# A helical minibinder on a Paenibacillus thioesterase domain

The surface covered by this binder lies on a thioesterase domain-containing protein from Paenibacillus. It runs from an exposed strand, across a nonpolar helical patch, to loops bearing charged side chains.

Target sequence: MTHWDEILKKSEQLYWGLLGCRLIASEQDYITIGLTATPQHLNHMHIVHGGVQMSMMDQVMGMLSMAIQDGQPCVTTNMNTHFVESMKEGELFATARILHLSGRTVTLQAEVSNEQGVVGAISTATFIATRK

The binder has 73 residues and lays two helices across this surface.

Starting sequence: MSPAEIRRAKEEVRRALREAFERYLRDALELSRRYESGELSYEESLEENDRAVERYWREYERLDARMDELEAL

Here is the predicted structure of the unmutated complex.
């Protein structure tokens, strides 16, 4: 195992586990991940940190990008997020869907919601597969 | 190898890469079910997920290296 391989594995393992993710659904055109928000996920206002929601959406859009790109690793090139409702402790879900696929480039949307169906954040992003 | 043979070999690598990631996704879904049912703790499910990720990356590294070889032909 090379130095790079070890760094990547530790980073992915740490981030997924640190974030507290689990896979909820994986279908041809969407993936949903879940996270139980605890006090560790809150900001000083005692609502879910915007970074947590952004991280969930980046993670799930990245997973769906890899699925549509034949299992190739993909990297985020940009991400635009709107925080539309405050979210509290409890179950959060992030779902990604494909908006457009062109060669190595995938454009996606994602949203974070709670068990009541309230949407807390919405994002669009572009991911690029690493192999040409 | 002929151009047609190289093209076919590249297609086989792409299929294998897709299958490797799809296998990981199936494994991850099953681990989530075992966590939700109480069979596994979250920590146990995370440890098993780490092993599934490791299996995927090992296959990815081998297949990516094979693709590099084919692209050099």
């Amino acid at each position: 195992m090379t130095h790079w391989d070890e760094i990547l594995k530790k980073s992915e393992q740490l981030y997924w586990g640190l974030l507290g993710c689990r896979l909820i659904a994986s279908e041809q055109d969407y993936i949903t991940i879940g996270l139980t928000a605890t006090p560790q996920h809150l900001n000083h206002m005692h609502i879910v940190h915007g970074g947590v929601q952004m991280s969930m959406m980046d993670q799930v859009m990245g997973m769906l990008s890899m699925a549509i790109q034949d299992g190739q690793p993909c990297v985020t090139t940009n991400m635009n997020t709107h925080f539309v409702e405050s979210m509290k402790e409890g179950e959060l879900f992030a779902t990604a869907r494909i908006l457009h696929l062109s060669g190595r480039t995938v454009t996606l949307q994602a949203e974070v919601s709670n068990e009541q169906g309230v949407v807390g954040a919405i994002s669009t992003a572009t991911f690029i597969a690493t192999r040409k | 190898m002929s151009p047609a043979e190289i093209r076919r070999a590249k297609e086989e690598v792409r299929r294998a890469l897709r299958e490797a990631f799809e296998r990981y996704l199936r494994d991850a879904l099953e681990l989530s079910r075992r966590y939700e049912s109480g069979e596994l703790s979250y920590e146990e499910s995370l440890e098993e997920n780490d092993r599934a990720v490791e299996r995927y990356w090992r296959e990815y590294e081998r297949l990516d290296a094979r693709m590099d070889e084919l692209e050099a032909l």

All structures and binding outcomes described here come from computation, not from measurement. Each design is compared with the running best, initially the starting sequence.

## R14E/F21I

With R14E/F21I, computed binding goes down sharply, and the binder cannot be placed reliably. Binder Arg14 only grazes target Asp70 and Gln72, whereas binder Phe21 rests against target Met66, Ala67 and Gly71. Isoleucine may cover that patch poorly, and glutamate may repel Asp70, but the two effects cannot be separated.

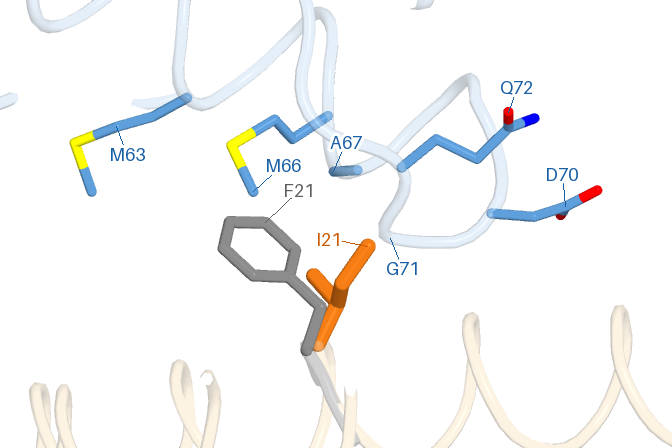
F21I laid onto the earlier pose, with the old side chain gray, the new one orange, and target residues including Met66, Ala67 and Gly71 blue. These views use one predicted model apiece and draw its polar contacts as dashes; the text goes by what most predictions agree on, which may be fewer bonds.

## E54W

The E54W design is predicted to bind far worse. Glu54, on the binder's second helix, makes only glancing contact with target Lys9, yet with tryptophan no dependable complex emerges. Added bulk or lost charge attraction could be responsible, though so light a contact explains little.

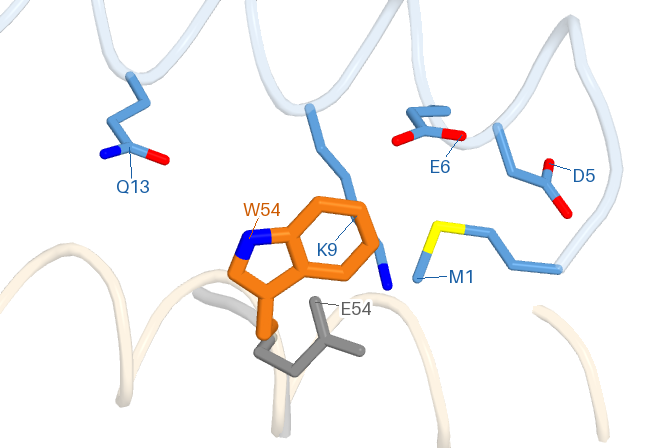
E54W overlaid on the earlier pose, with target Asp5, Lys9 and Gln13.

## S32T

Predicted affinity rises with S32T. Ser32, on the binder's first helix, hydrogen-bonds to the backbone of target Leu23. Threonine keeps that bond and also leans against target Arg22, so its extra methyl group probably improves the fit along the strand. This design becomes the running best.

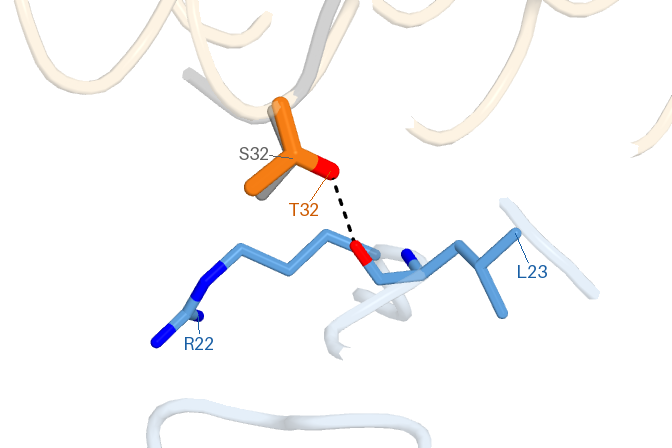
S32T with target Arg22 and Leu23.

## T32L

At the same position, T32L makes predicted affinity fall steeply. Leucine has no hydroxyl to bond with the backbone of target Leu23, and it may be too large for the space beside target Arg22. The binder's placement becomes uncertain, and threonine stays.

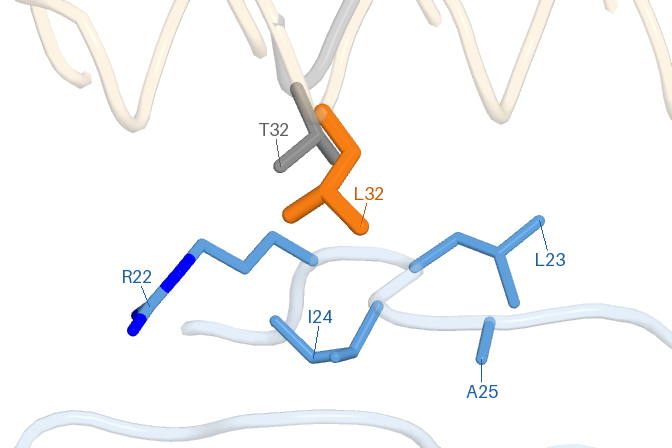
T32L set on the earlier pose, with target Arg22 through Ala25.

## Y56D

Y56D brings a large decrease in predicted affinity. Binder Tyr56 lays its ring against target Met66 and hydrogen-bonds to the backbone of target Gly71. Aspartate, short and charged, is unlikely to serve either purpose, and the model finds no convincing arrangement for it.

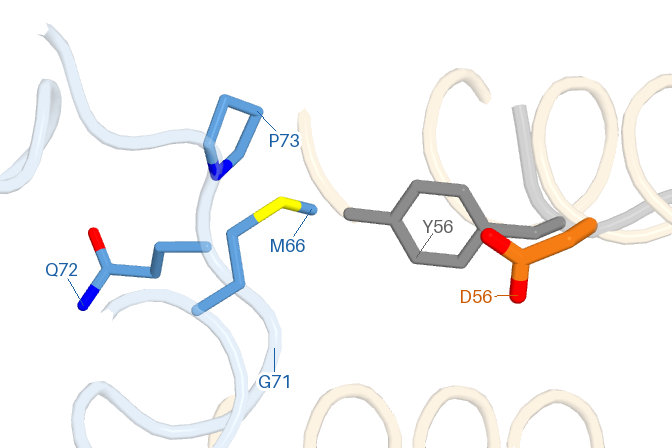
Y56D overlaid on the earlier pose, with target Met66, Gly71 and Pro73.

## E47V

Computed binding goes up with E47V. Neither glutamate nor valine at this position on the binder's second helix holds a lasting contact with the target, so the contacts do not explain the gain. Val47 joins Thr32 in the running best.

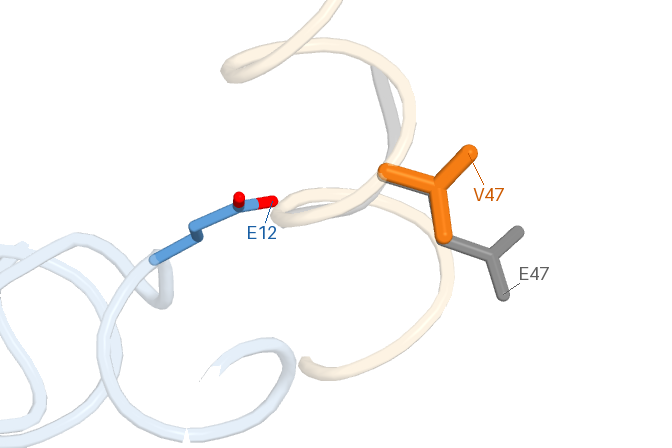
E47V with target Glu12.

## R18L/Y42R

The pair R18L/Y42R is predicted to bind much worse, with no trustworthy docking. Binder Arg18 forms a salt bridge with target Asp70, which leucine cannot do. Binder Tyr42 lies against target Gly20 and Cys21 and hydrogen-bonds to their backbone, a fit that flexible arginine may not reproduce. Either replacement, or both, could account for the drop.

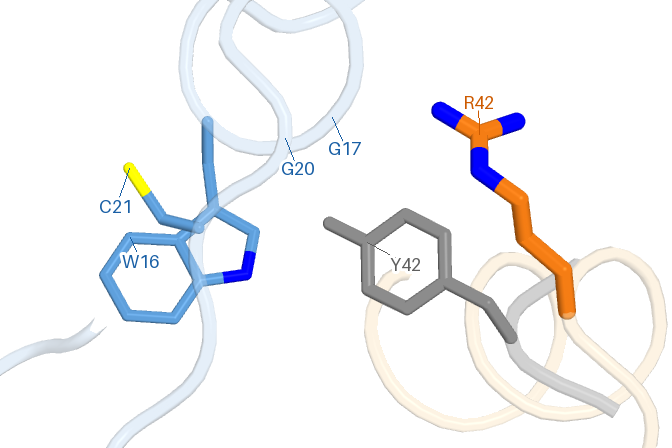
Y42R set on the earlier pose, with target Trp16, Gly20 and Cys21.

## D50G/E59A

With D50G/E59A, predicted affinity increases. Binder Asp50 touches target Gln13 in the starting design, but neither replaced position engages the target consistently in the running best or in this variant. Removing two negative charges from the second helix might ease longer-range repulsion, although the contacts offer no explanation and neither replacement is tested alone. Both are carried forward.

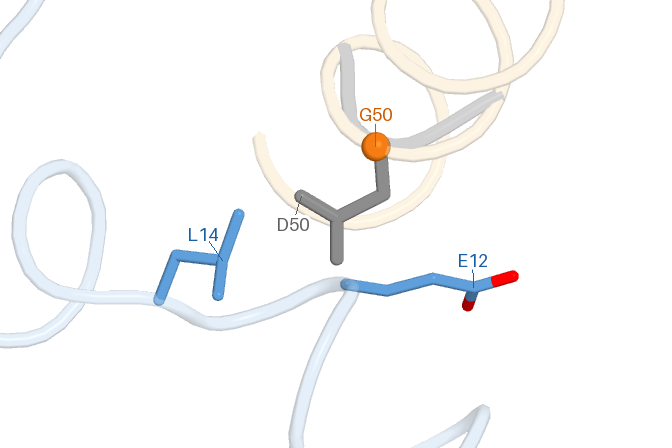
D50G with target Glu12 and Leu14.

## M67W

M67W leaves computed binding about the same. Tryptophan sits against target Arg131, as binder Met67 does. Meanwhile, binder Asp64 loses its backbone hydrogen bond to that arginine, and binder Glu71 loses its salt bridge to it. The broad ring may roughly compensate for these losses. The running best keeps methionine.

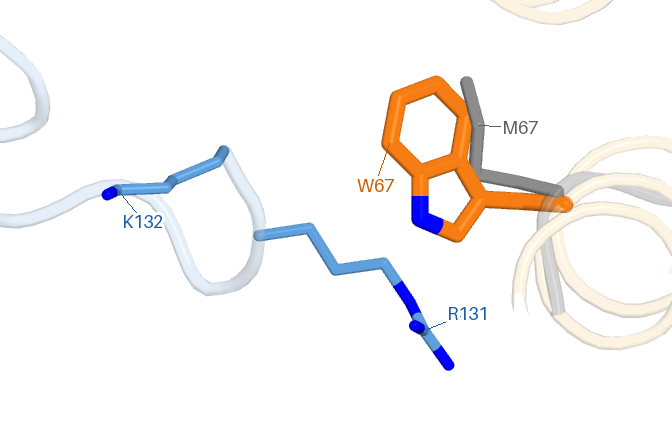
M67W with target Arg131 and Lys132.

## Y42K/W57Y

Predicted affinity falls a long way with Y42K/W57Y. Binder Lys42 merely brushes target Gly20, giving up tyrosine's close fit and hydrogen bonds to Gly20 and Cys21. Binder Tyr57 fails to hold the contact that tryptophan makes with target Pro73. Both sites appear to suit their original rings, though the share of each in the loss is unknown.

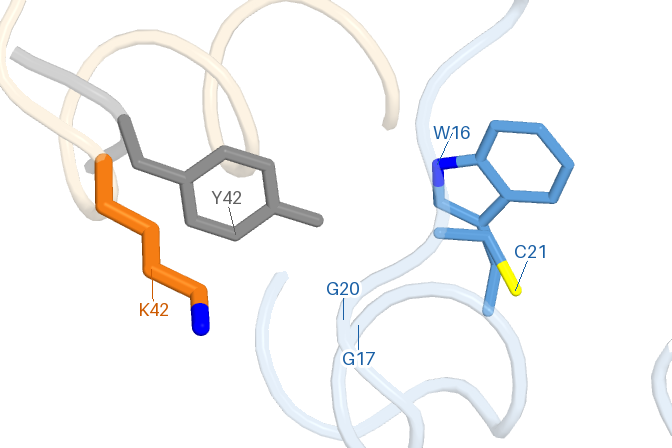
Y42K with target Trp16, Gly17, Gly20 and Cys21.

## F21W

The F21W design is predicted to bind far worse. In the running best, binder Phe21 nestles among target Met63, Met66, Ala67 and Gly71. Tryptophan is also aromatic, yet it yields no well-defined complex. Its larger ring probably exceeds the room on this nonpolar patch.

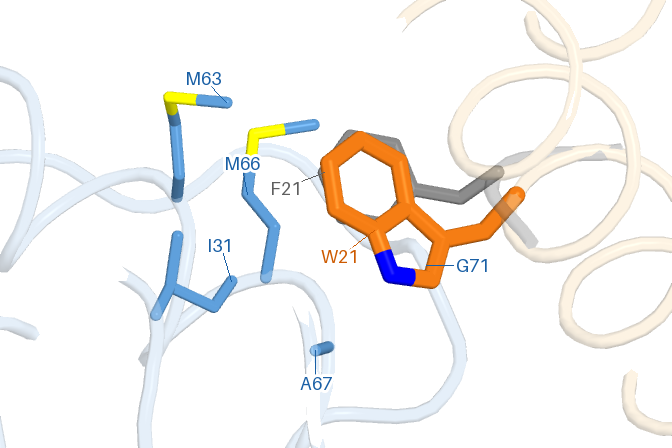
F21W laid onto the earlier pose, with target Met63, Met66 and Ala67.

## L17K/R33K

Computed binding goes down heavily with L17K/R33K, and the binding mode is left unresolved. Binder Leu17 lies against target Gly71 and Gln72, while binder Arg33 has no regular partner on the target. Putting a charge at position 17 seems a likelier cause than the conservative exchange at 33, but this design does not isolate it.

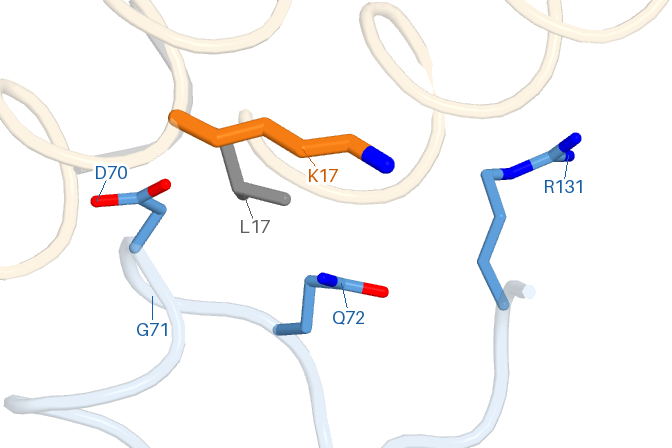
L17K overlaid on the earlier pose, with target Gly71, Gln72 and Arg131.

## L17Q

L17Q greatly decreases predicted affinity. Where leucine fits against target Gly71 and Gln72, glutamine only skims Asp70 and Gly71. The binder shifts, so that its Phe21 loses touch with target Met63 and its Asp64 loses the backbone hydrogen bond to target Arg131. A nonpolar side chain on this loop thus appears to help seat both helices.

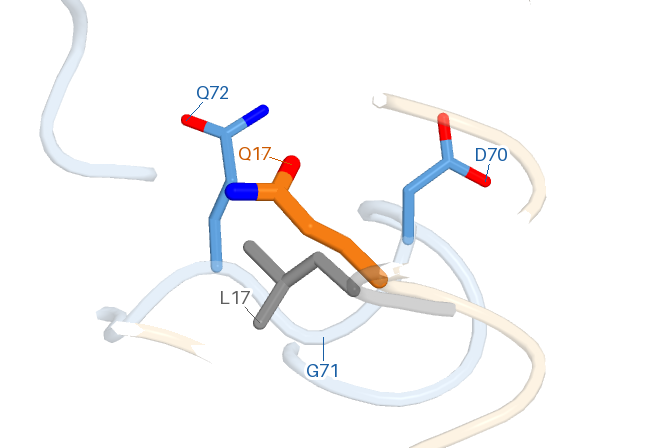
L17Q with target Asp70, Gly71 and Gln72.

## T32R

With T32R, predicted affinity falls sharply, and the binder has no reliable position. The replacement removes the hydroxyl that bonds to target Leu23 and puts a long, positive side chain beside target Arg22. Repulsion may contribute, but uncharged leucine also fares badly here, which points to size and the missing hydroxyl.

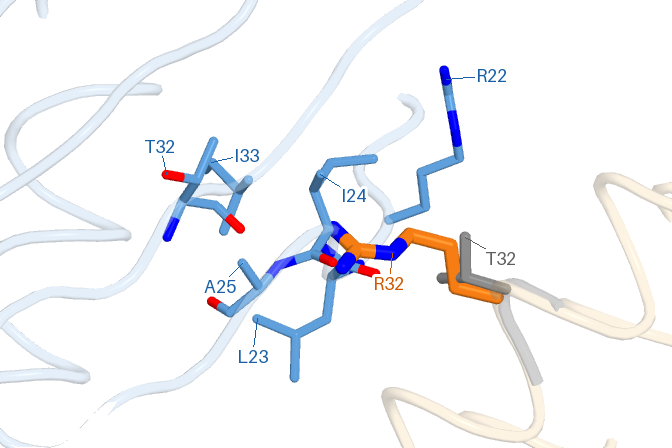
T32R set on the earlier pose, with target Arg22, Leu23, Ile24 and Ala25.

## F21V/T32I

F21V/T32I is predicted to bind much worse, and no credible complex results. Valine is probably too short to span the patch around target Met63 and Met66. Isoleucine branches like threonine but cannot make its hydrogen bond to target Leu23. Both readings agree with earlier designs, although neither replacement can be blamed individually.

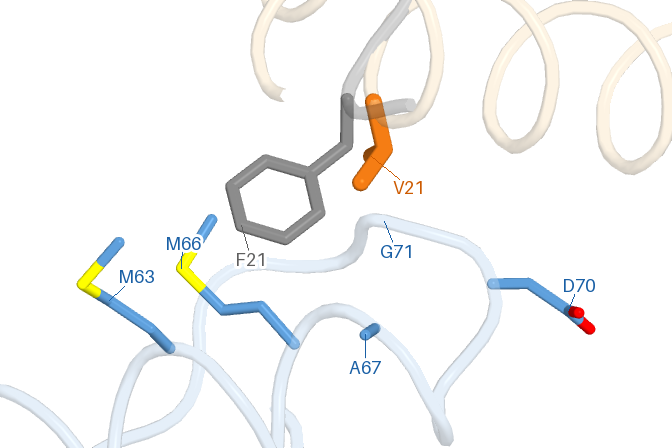
F21V laid onto the earlier pose, with target Met63, Met66 and Ala67.

## R18L

On its own, R18L sends computed binding steeply down. Binder Arg18 holds target Asp70 through a salt bridge, close packing and a hydrogen bond between the two backbones. Leucine could in principle keep the backbone bond, yet the binder's placement becomes doubtful, suggesting that the charge pair matters. This replacement would suffice to explain the R18L/Y42R result, leaving the effect of Y42R unknown.

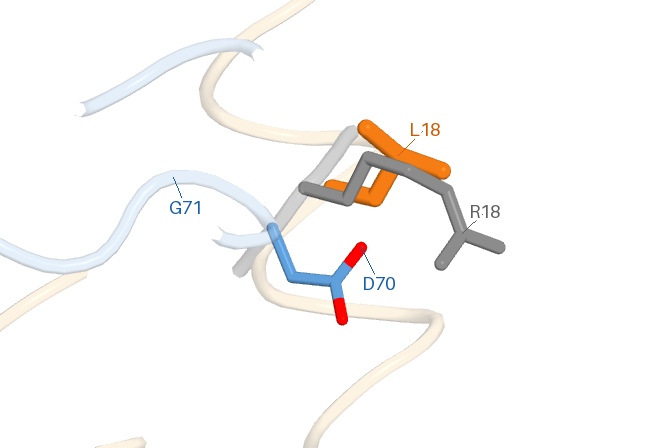
R18L overlaid on the earlier pose, with target Asp70 and Gly71.

## The resulting design: S32T/E47V/D50G/E59A

The best design overall carries S32T/E47V/D50G/E59A. It is predicted to bind far better than the start, and its interface is modelled with confidence.

Final sequence: MSPAEIRRAKEEVRRALREAFERYLRDALELTRRYESGELSYEESLVENGRAVERYWRAYERLDARMDELEAL

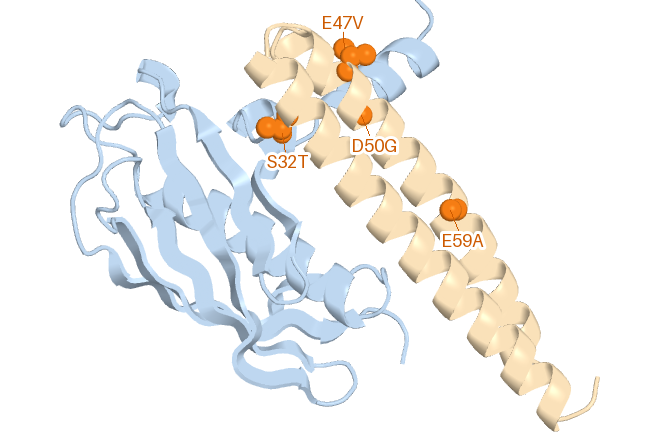
The whole final complex, with the target pale blue, the binder pale orange, and the side chains changed by S32T/E47V/D50G/E59A as orange spheres.

## What this target wants from a binder

On the binder's first helix, the predictions favor nonpolar Leu17 against target Gly71 and Gln72, positive Arg18 paired with target Asp70, and a ring the size of Phe21 on the methionine patch. Position 32 is best served by a small hydroxyl-bearing side chain that bonds to the backbone of target Leu23, with threonine ahead of serine.

On the second helix, they favor Tyr56, which offers both a ring for target Met66 and a hydrogen bond for target Gly71. Keeping binder Tyr42 and Trp57 is also supported, though only by paired replacements. Binder Asp64, Asp68 and Glu71 form modelled salt bridges with target Arg131 but are never varied, and neighboring position 67 accepts methionine or tryptophan.

The predictions argue against polar side chains at binder position 17, bulky ones at 32, tryptophan at 21 or 54, and aspartate at 56. Smaller branched residues at 21 also look unfavorable, though they appear only in pairs. Away from the persistent contacts, computed binding benefits from exchanging acidic residues for small neutral ones at 47 and at 50 and 59 together, for reasons the contacts do not reveal.